Side-chain replacements in a minibinder against a Micromonospora DivIVA domain-containing protein

The starting design is an 86-residue helical minibinder set against a DivIVA domain-containing protein from Micromonospora, possibly just one domain of it. Nothing here is measured in a lab: every structure and every outcome is computed.

Target sequence: MPVDALPNFTIVLRGYDPAQVDAVVRRAAEARVSTDPAQRSAVLSELSNTRLLVKFRGYDRSQVDDYLRQVTNLLR

Starting binder sequence: MSREEMIRELARLIRRMFDAHSDDSPEFKRDLRSFVRVARRAVRRYGPEGFIEVAREAATLAGFPDPESDGRALLEVYLENAEEYQ

Predicted structure:
């Protein structure tokens, strides 16, 4: 399982706030390798409620959306 | 072009760029080119920090919720595009 690989999102105009994405991705990556079901459940709840702010410079929204959907499916 | 005129033109351009249907459209690319032209004038006249102030005022005028962050981001947009859009 390639859970150690950090995604490499493209910086674009009208992209998601990189600080918000980095924080969510880090927590998701930690949950993927966790043996603690409570941690995995907490991150799943966080992902379902995430509202990412769009900025003039930020991560490509399609790339982030695809990654978060993939991680959500893996955590379920 | 006065400082006030730069602020008004930048506000118009960044609103249109942000609300654009597609980043690939000729309209978006035209607006980006115009943004770079105005930004270049502002950076040459007021320096990068002076441009950040102008861009912050433009973002405020255009109704963006975080003008402080937008001012710095818009300088980066200019720097990333300045060579291509002469």
């Amino acid at each position: 399982m390639p859970v150690d690989a950090l995604p490499n999102f493209t910086i674009v105009l009208r992209g998601y706030d990189p600080a918000q994405v980095d924080a969510v991705v880090r927590r998701a990556a930690e949950a993927r390798v966790s043996t603690d079901p409570a941690q995995r459940s907490a991150v799943l709840s966080e992902l379902s409620n995430t509202r990412l702010l769009v900025k003039f410079r930020g991560y490509d929204r399609s790339q982030v959306d695809d990654y978060l959907r993939q991680v959500t499916n893996l955590l379920r | 072009m006065s400082r006030e005129e730069m602020i008004r033109e930048l506000a118009r351009l960044i609103r249109r760029m942000f609300d654009a249907h597609s980043d690939d459209s000729p309209e978006f690319k035209r607006d980006l080119r115009s943004f770079v032209r105005v930004a270049r004038r502002a950076v040459r006249r007021y320096g990068p920090e002076g441009f950040i102030e102008v861009a912050r005022e433009a973002a405020t005028l255009a109704g963006f919720p975080d003008p402080e962050s937008d001012g710095r981001a818009l300088l980066e947009v200019y720097l990333e595009n300045a060579e291509e859009y002469q």

Binder residues I14 and F18 in helix 1, F64 in a loop, and D70 and L74 in helix 4 surround target F56. F18 also touches target V54, while binder F28 and V77 lie against target L13. Target R14 takes backbone hydrogen bonds from binder F18 and A20 and a salt bridge from D23. Binder D66 and S69 engage target K55, and E76, V77 and E80 meet target R57, with E80 forming a salt bridge. Each step is compared with the reference, the best design up to that point.

Step 1. Per the model, A20S probably does not alter affinity for the target. The alanine, in a binder loop, makes a backbone hydrogen bond to target R14, which the serine only grazes. Binder A73 gains contact with target R57, perhaps offsetting the loss. The reference is unchanged.

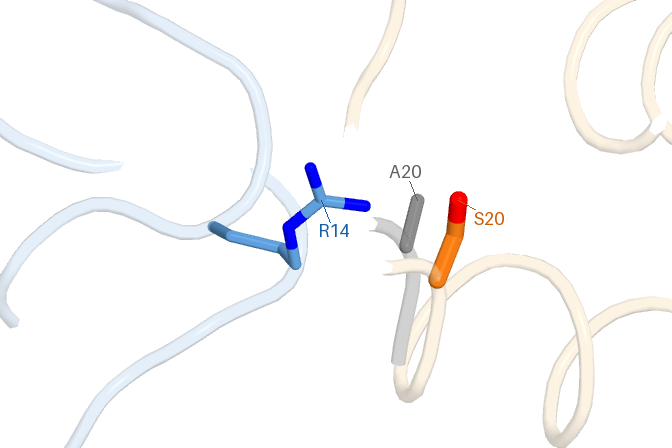
A20S beside target R14, with the old side chain gray, the new one orange and target residues blue. Each close-up shows one of several predicted models, with close polar atoms joined by dashes; only those that persist from model to model count as bonds in the text.

Step 2. With D23E, the design is predicted to match the reference, which stays. The loop aspartate forms a salt bridge with target R14, and glutamate keeps that charge on a longer arm. The variant has no reliable pose, so whether the bridge survives is unknown.

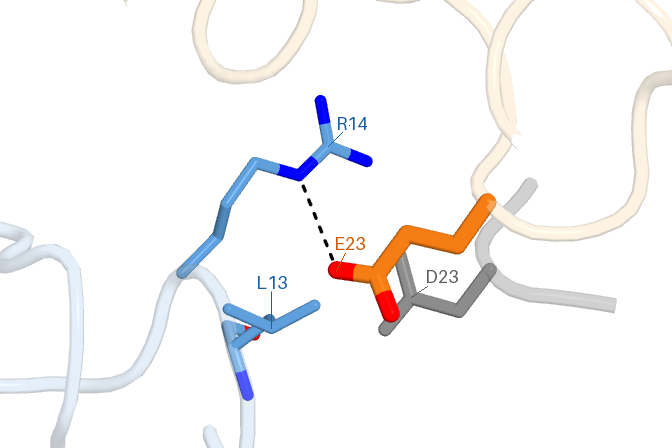
D23E with target L13 and R14.

Step 3. H21E with L79R likely makes the binder neither tighter nor looser. Loop position 21 only brushes target R14 as either residue, and position 79 in helix 4 has no lasting target contact. Both new charges seem too peripheral to matter. Binder A73 again reaches target R57, and neither replacement is kept.

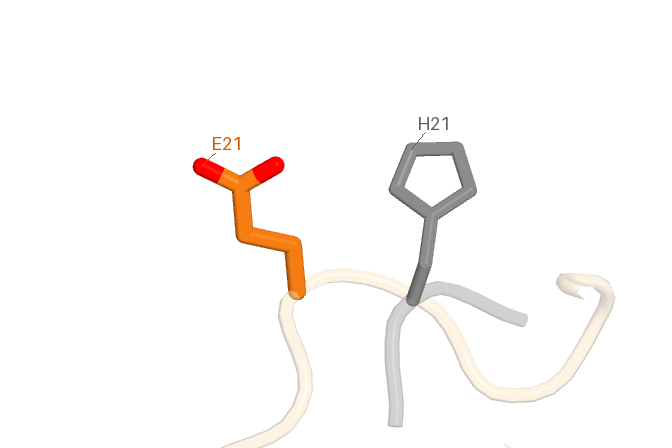
H21E, with no target residue near enough to draw.

Step 4. Introducing F64M and E80Q is expected to leave binding intact. In the reference, F64 rests on target F56, and E80 lies along target R57 and pairs with its charge. The variant gives up an aromatic ring and an acid, but its pose is too uncertain to show why that is tolerated. Both are set aside.

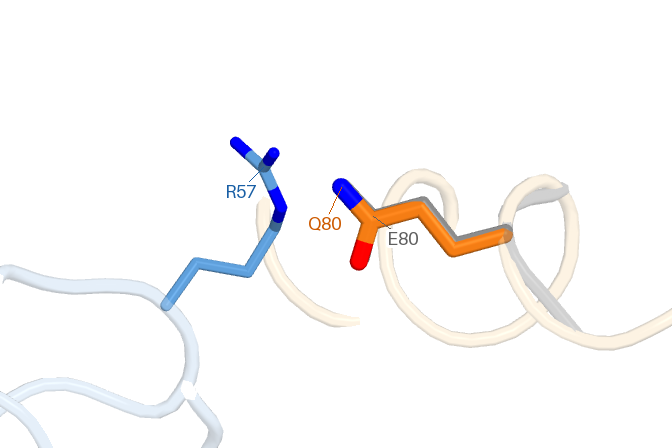
E80Q near target R57, with the variant laid onto the earlier design's pose.

Step 5. E76S probably has little effect on modelled affinity. The helix 4 glutamate lies against target R57, whereas the short serine leaves it and only skims target R14. That packing appears dispensable at this stage, and the reference holds.

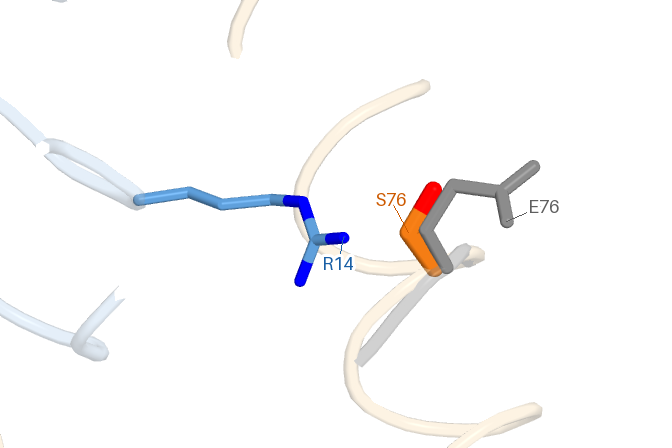
E76S near target R14, with the old binder laid onto the new pose.

Step 6. The pair S22W and F28L ranks level with the reference in the prediction and is not carried forward. Loop position 22 hardly meets target R14, even as tryptophan. In helix 2, leucine keeps the phenylalanine's contact with target L13, suggesting that either nonpolar group can supply it. Binder D23 adds a salt bridge to target R61, with no net benefit.

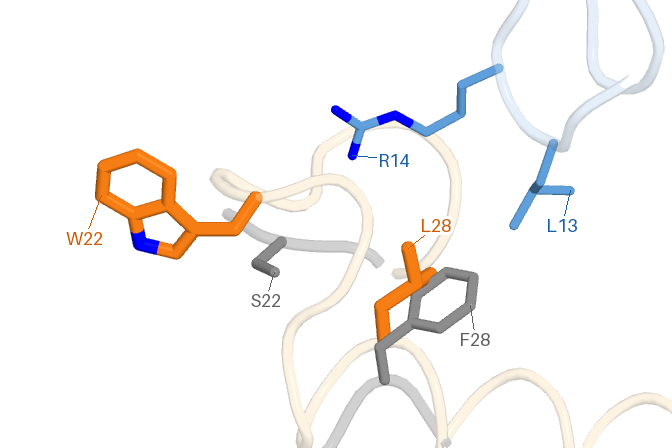
F28L and S22W with target L13 and R14.

Step 7. I14W likely makes a looser binder than the reference, so the isoleucine stays. It sits in helix 1 against target F56, among several other binder side chains. The much larger indole may not fit there, though the variant lacks a dependable pose to confirm crowding.

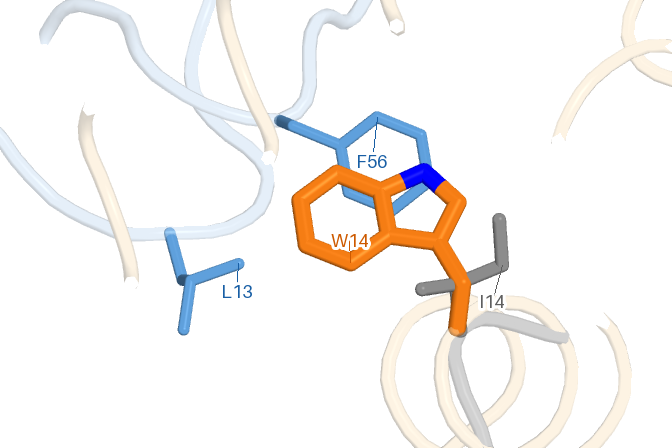
I14W with target L13 and F56, the variant laid onto the earlier design's pose.

Step 8. Introducing F18L and E76L is predicted to lower binding, and both are dropped. F18 covers target V54 and F56 and makes a backbone hydrogen bond to target R14, while E76 leans on target R57. The variant cannot be placed with confidence. Since E76S is tolerated, the lost ring is a plausible cause, but neither leucine is tested alone.

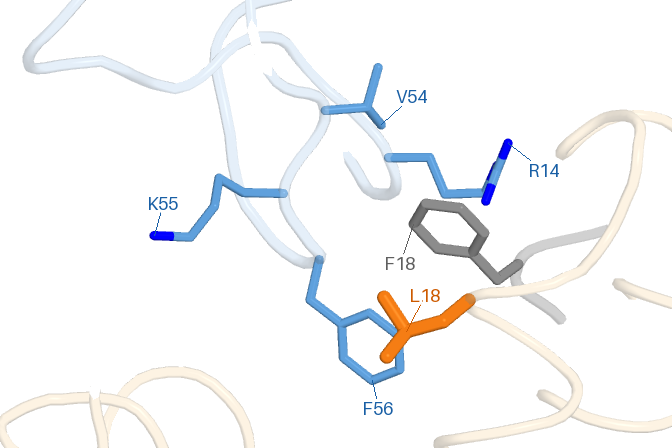
F18L with target R14, V54, K55 and F56.

Step 9. Per the model, D23N with F28Y probably boosts affinity, and this design becomes the reference. The loop aspartate's salt bridge to target R14 gives way to a network: asparagine hydrogen-bonds to the backbone of target L13, R14 and R61, also bonds to R61 itself, and touches target D60. Its neutral amide can both donate and accept hydrogen bonds, which may suit a spot beside an acid. At position 28, packing on target L13 becomes a hydrogen bond to that residue's backbone, as tyrosine's hydroxyl allows. The pose shifts too. Binder I14 and M17 gain target L13, and A73 gains target F56, while the contacts of F18 with target V54, A20 with target R14 and V77 with target L13 disappear. The credit cannot be divided between the replacements.

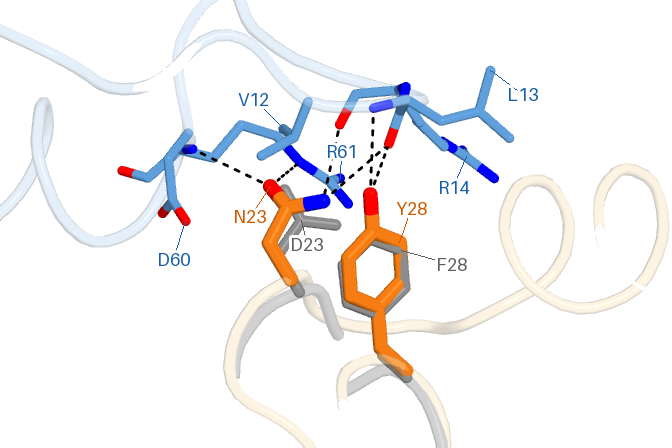
D23N and F28Y with target V12, L13, R14, D60 and R61, the old binder laid onto the new pose.

Step 10. E80S is predicted to outperform the reference by a wide margin, and it is carried forward. In the shifted pose, this helix 4 glutamate lies on target T10 and I11. Serine still touches I11 and adds a hydrogen bond to its backbone. A short hydroxyl side chain plausibly lets the helix settle against the target strand where a long acid fits poorly. Binder E76 loses its packing on target R57 but has a salt bridge to it.

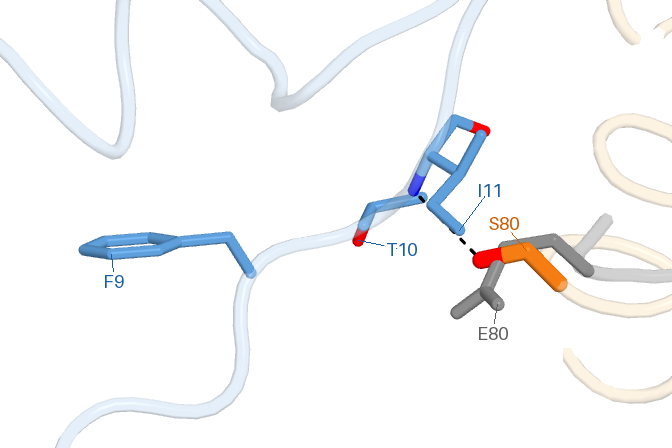
E80S with target F9, T10 and I11.

Step 11. V77L likely makes a much looser binder, so the valine remains. From helix 4 it now rests on V12 in the target strand. Leucine is just as nonpolar but reaches farther and may push the helix away, an inference only, since no trustworthy pose emerges.

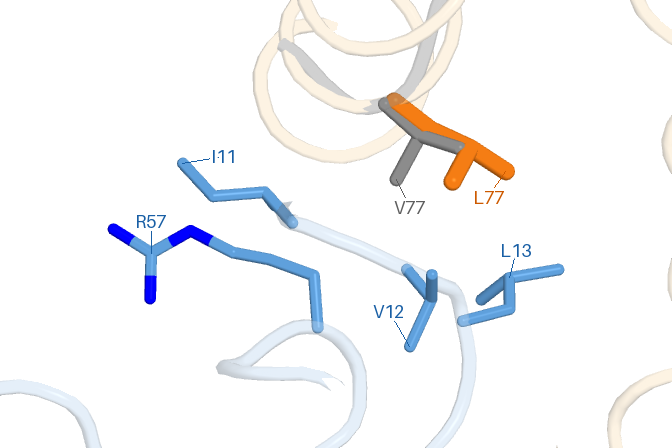
V77L with target I11, V12, L13 and R57, the variant laid onto the earlier design's pose.

Step 12. Introducing D24S and E76G is expected to lower binding sharply, and neither is kept. Loop position 24 goes from touching target S62 to hydrogen-bonding with it. Glycine at 76 forfeits the salt bridge to target R57 and scarcely reaches that residue or target I11, although binder V77 gains contact with R57. The lost charge pair and glycine's poor helix propensity could both contribute, but the two replacements are not separated.

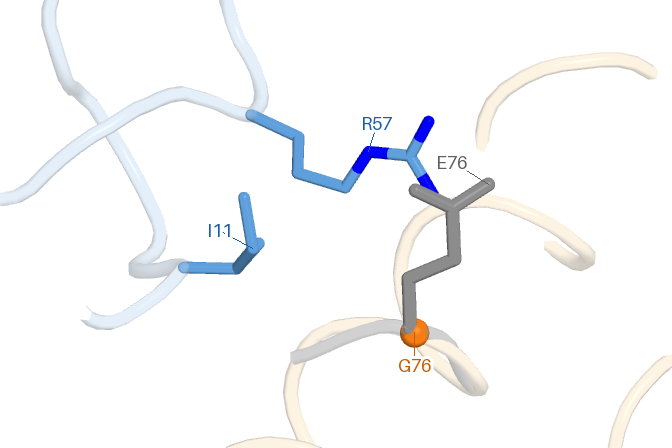
E76G with target I11 and R57.

Step 13. Y28F with V77I probably lowers modelled affinity a great deal, leaving the reference in place. Phenylalanine lacks the hydroxyl with which Y28 can bond to the backbone of target L13, and isoleucine adds bulk where V77 meets target V12. With the pose unresolved, either or both could be responsible.

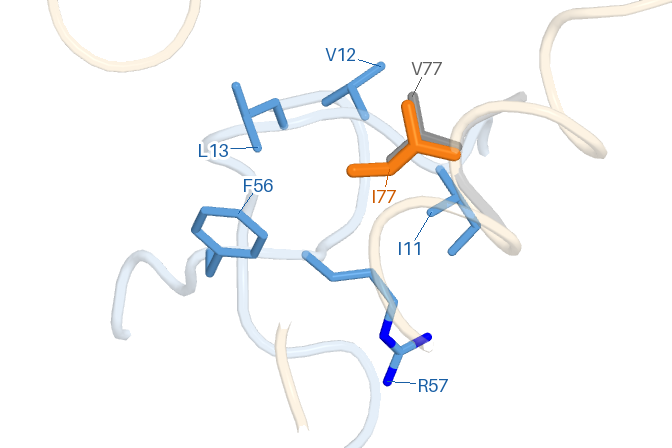
V77I with target I11, V12, L13, F56 and R57.

Step 14. N81Y is predicted to fall far short of the reference and is discarded. The helix 4 asparagine hydrogen-bonds to the backbone of target I11, alongside binder S80. A large ring probably cannot reproduce that short polar contact, though the variant's placement is uncertain.

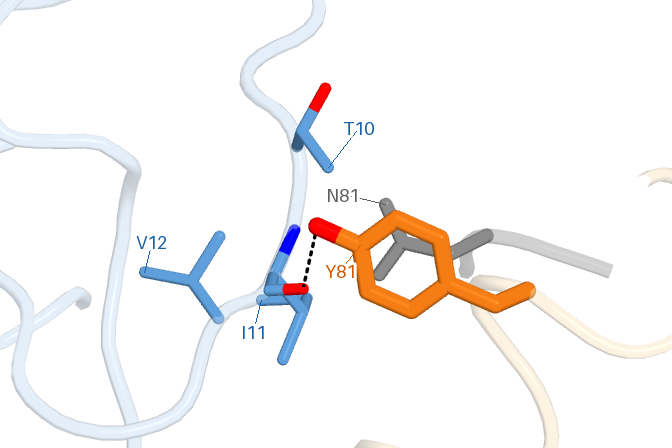
N81Y with target T10, I11 and V12.

Step 15. E76M likely makes the binder far looser, so the glutamate stays. Methionine still lies against target R57 but cannot form the salt bridge, which points to the charge as the useful feature. The tolerance of E76S in step 5 fits this reading, because that comes before the pose shift, when E76 merely packs on the arginine.

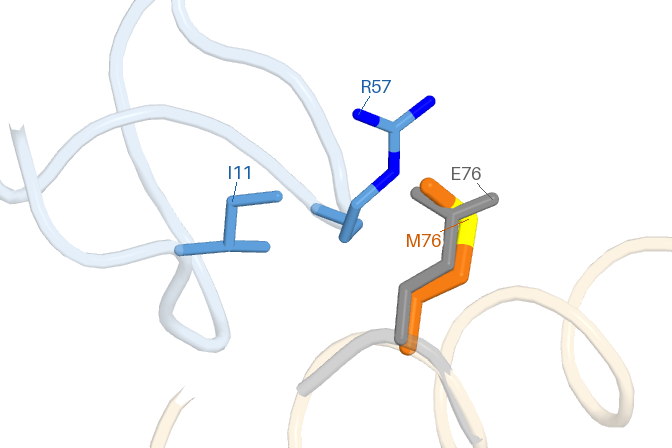
E76M with target I11 and R57.

Step 16. Introducing Y28L and V77T is predicted to reduce binding greatly, and the reference stands. Leucine cannot make the tyrosine's hydrogen bond to the backbone of target L13, and threonine, although valine's size, brings a hydroxyl to the nonpolar contact with target V12. No firm pose is available, and the two effects cannot be disentangled.

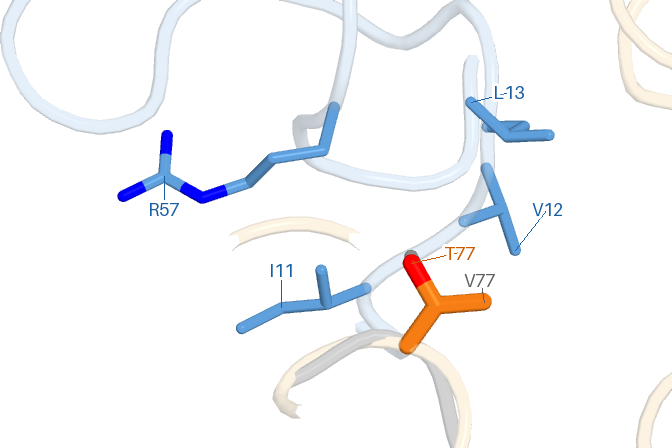
V77T with target I11, V12, L13 and R57, the variant laid onto the earlier design's pose.

Step 17. Per the model, F18W probably boosts affinity, and it becomes the reference. Like the phenylalanine, this helix 1 tryptophan lies against target L13, R14 and F56 and keeps the backbone hydrogen bond to R14. Binder E76 also regains its packing on target R57. The partners of position 18 are unchanged, so the gain may come from the broader ring covering them more fully.

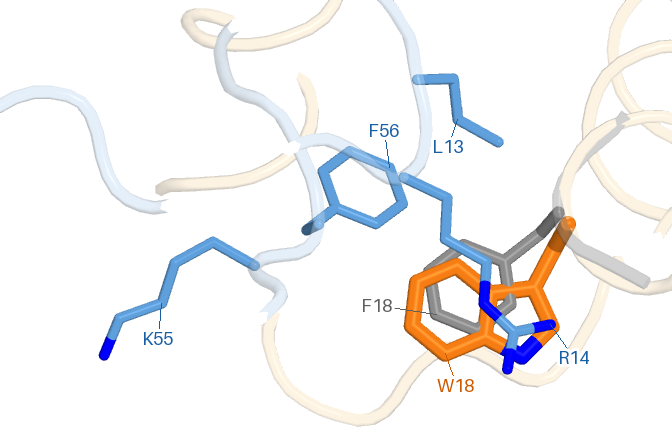
F18W with target L13, R14, K55 and F56.

The best design overall is that of step 17, carrying F18W, D23N, F28Y and E80S. It ranks far above the start in the predictions, and its interface is modelled with confidence.

Final binder sequence: MSREEMIRELARLIRRMWDAHSNDSPEYKRDLRSFVRVARRAVRRYGPEGFIEVAREAATLAGFPDPESDGRALLEVYLSNAEEYQ

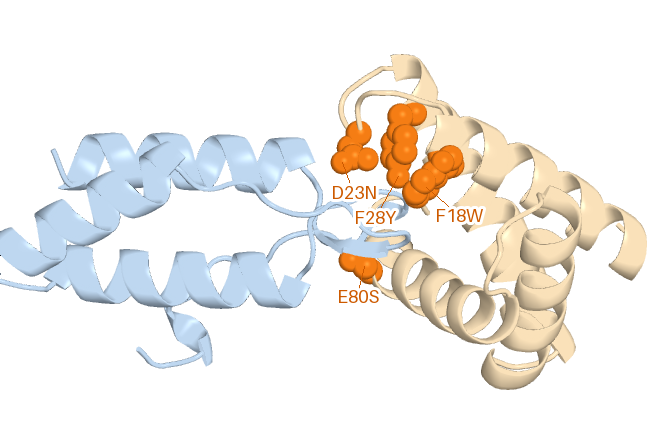
The final complex, target pale blue and binder pale orange, with side chains that differ from the start shown as orange spheres.

The predictions favor a binder that covers target L13 and F56 and hydrogen-bonds to the exposed backbone nearby. A large aromatic suits binder position 18, with I14 and M17 on target L13, and F64, D70, A73 and L74 around target F56. Polar groups carry the backbone contacts: N23 to target R14 and R61, Y28 to target L13, and the small S80 and N81 to target I11. The evidence for N23 and Y28 comes only from combined replacements. In the final pose, the predictions also favor an acid at binder 76 facing target R57 and a compact valine at 77 on target V12. They argue against extra bulk at binder positions 14, 77 and 81, a long acid at 80, and removal of the charge at 76.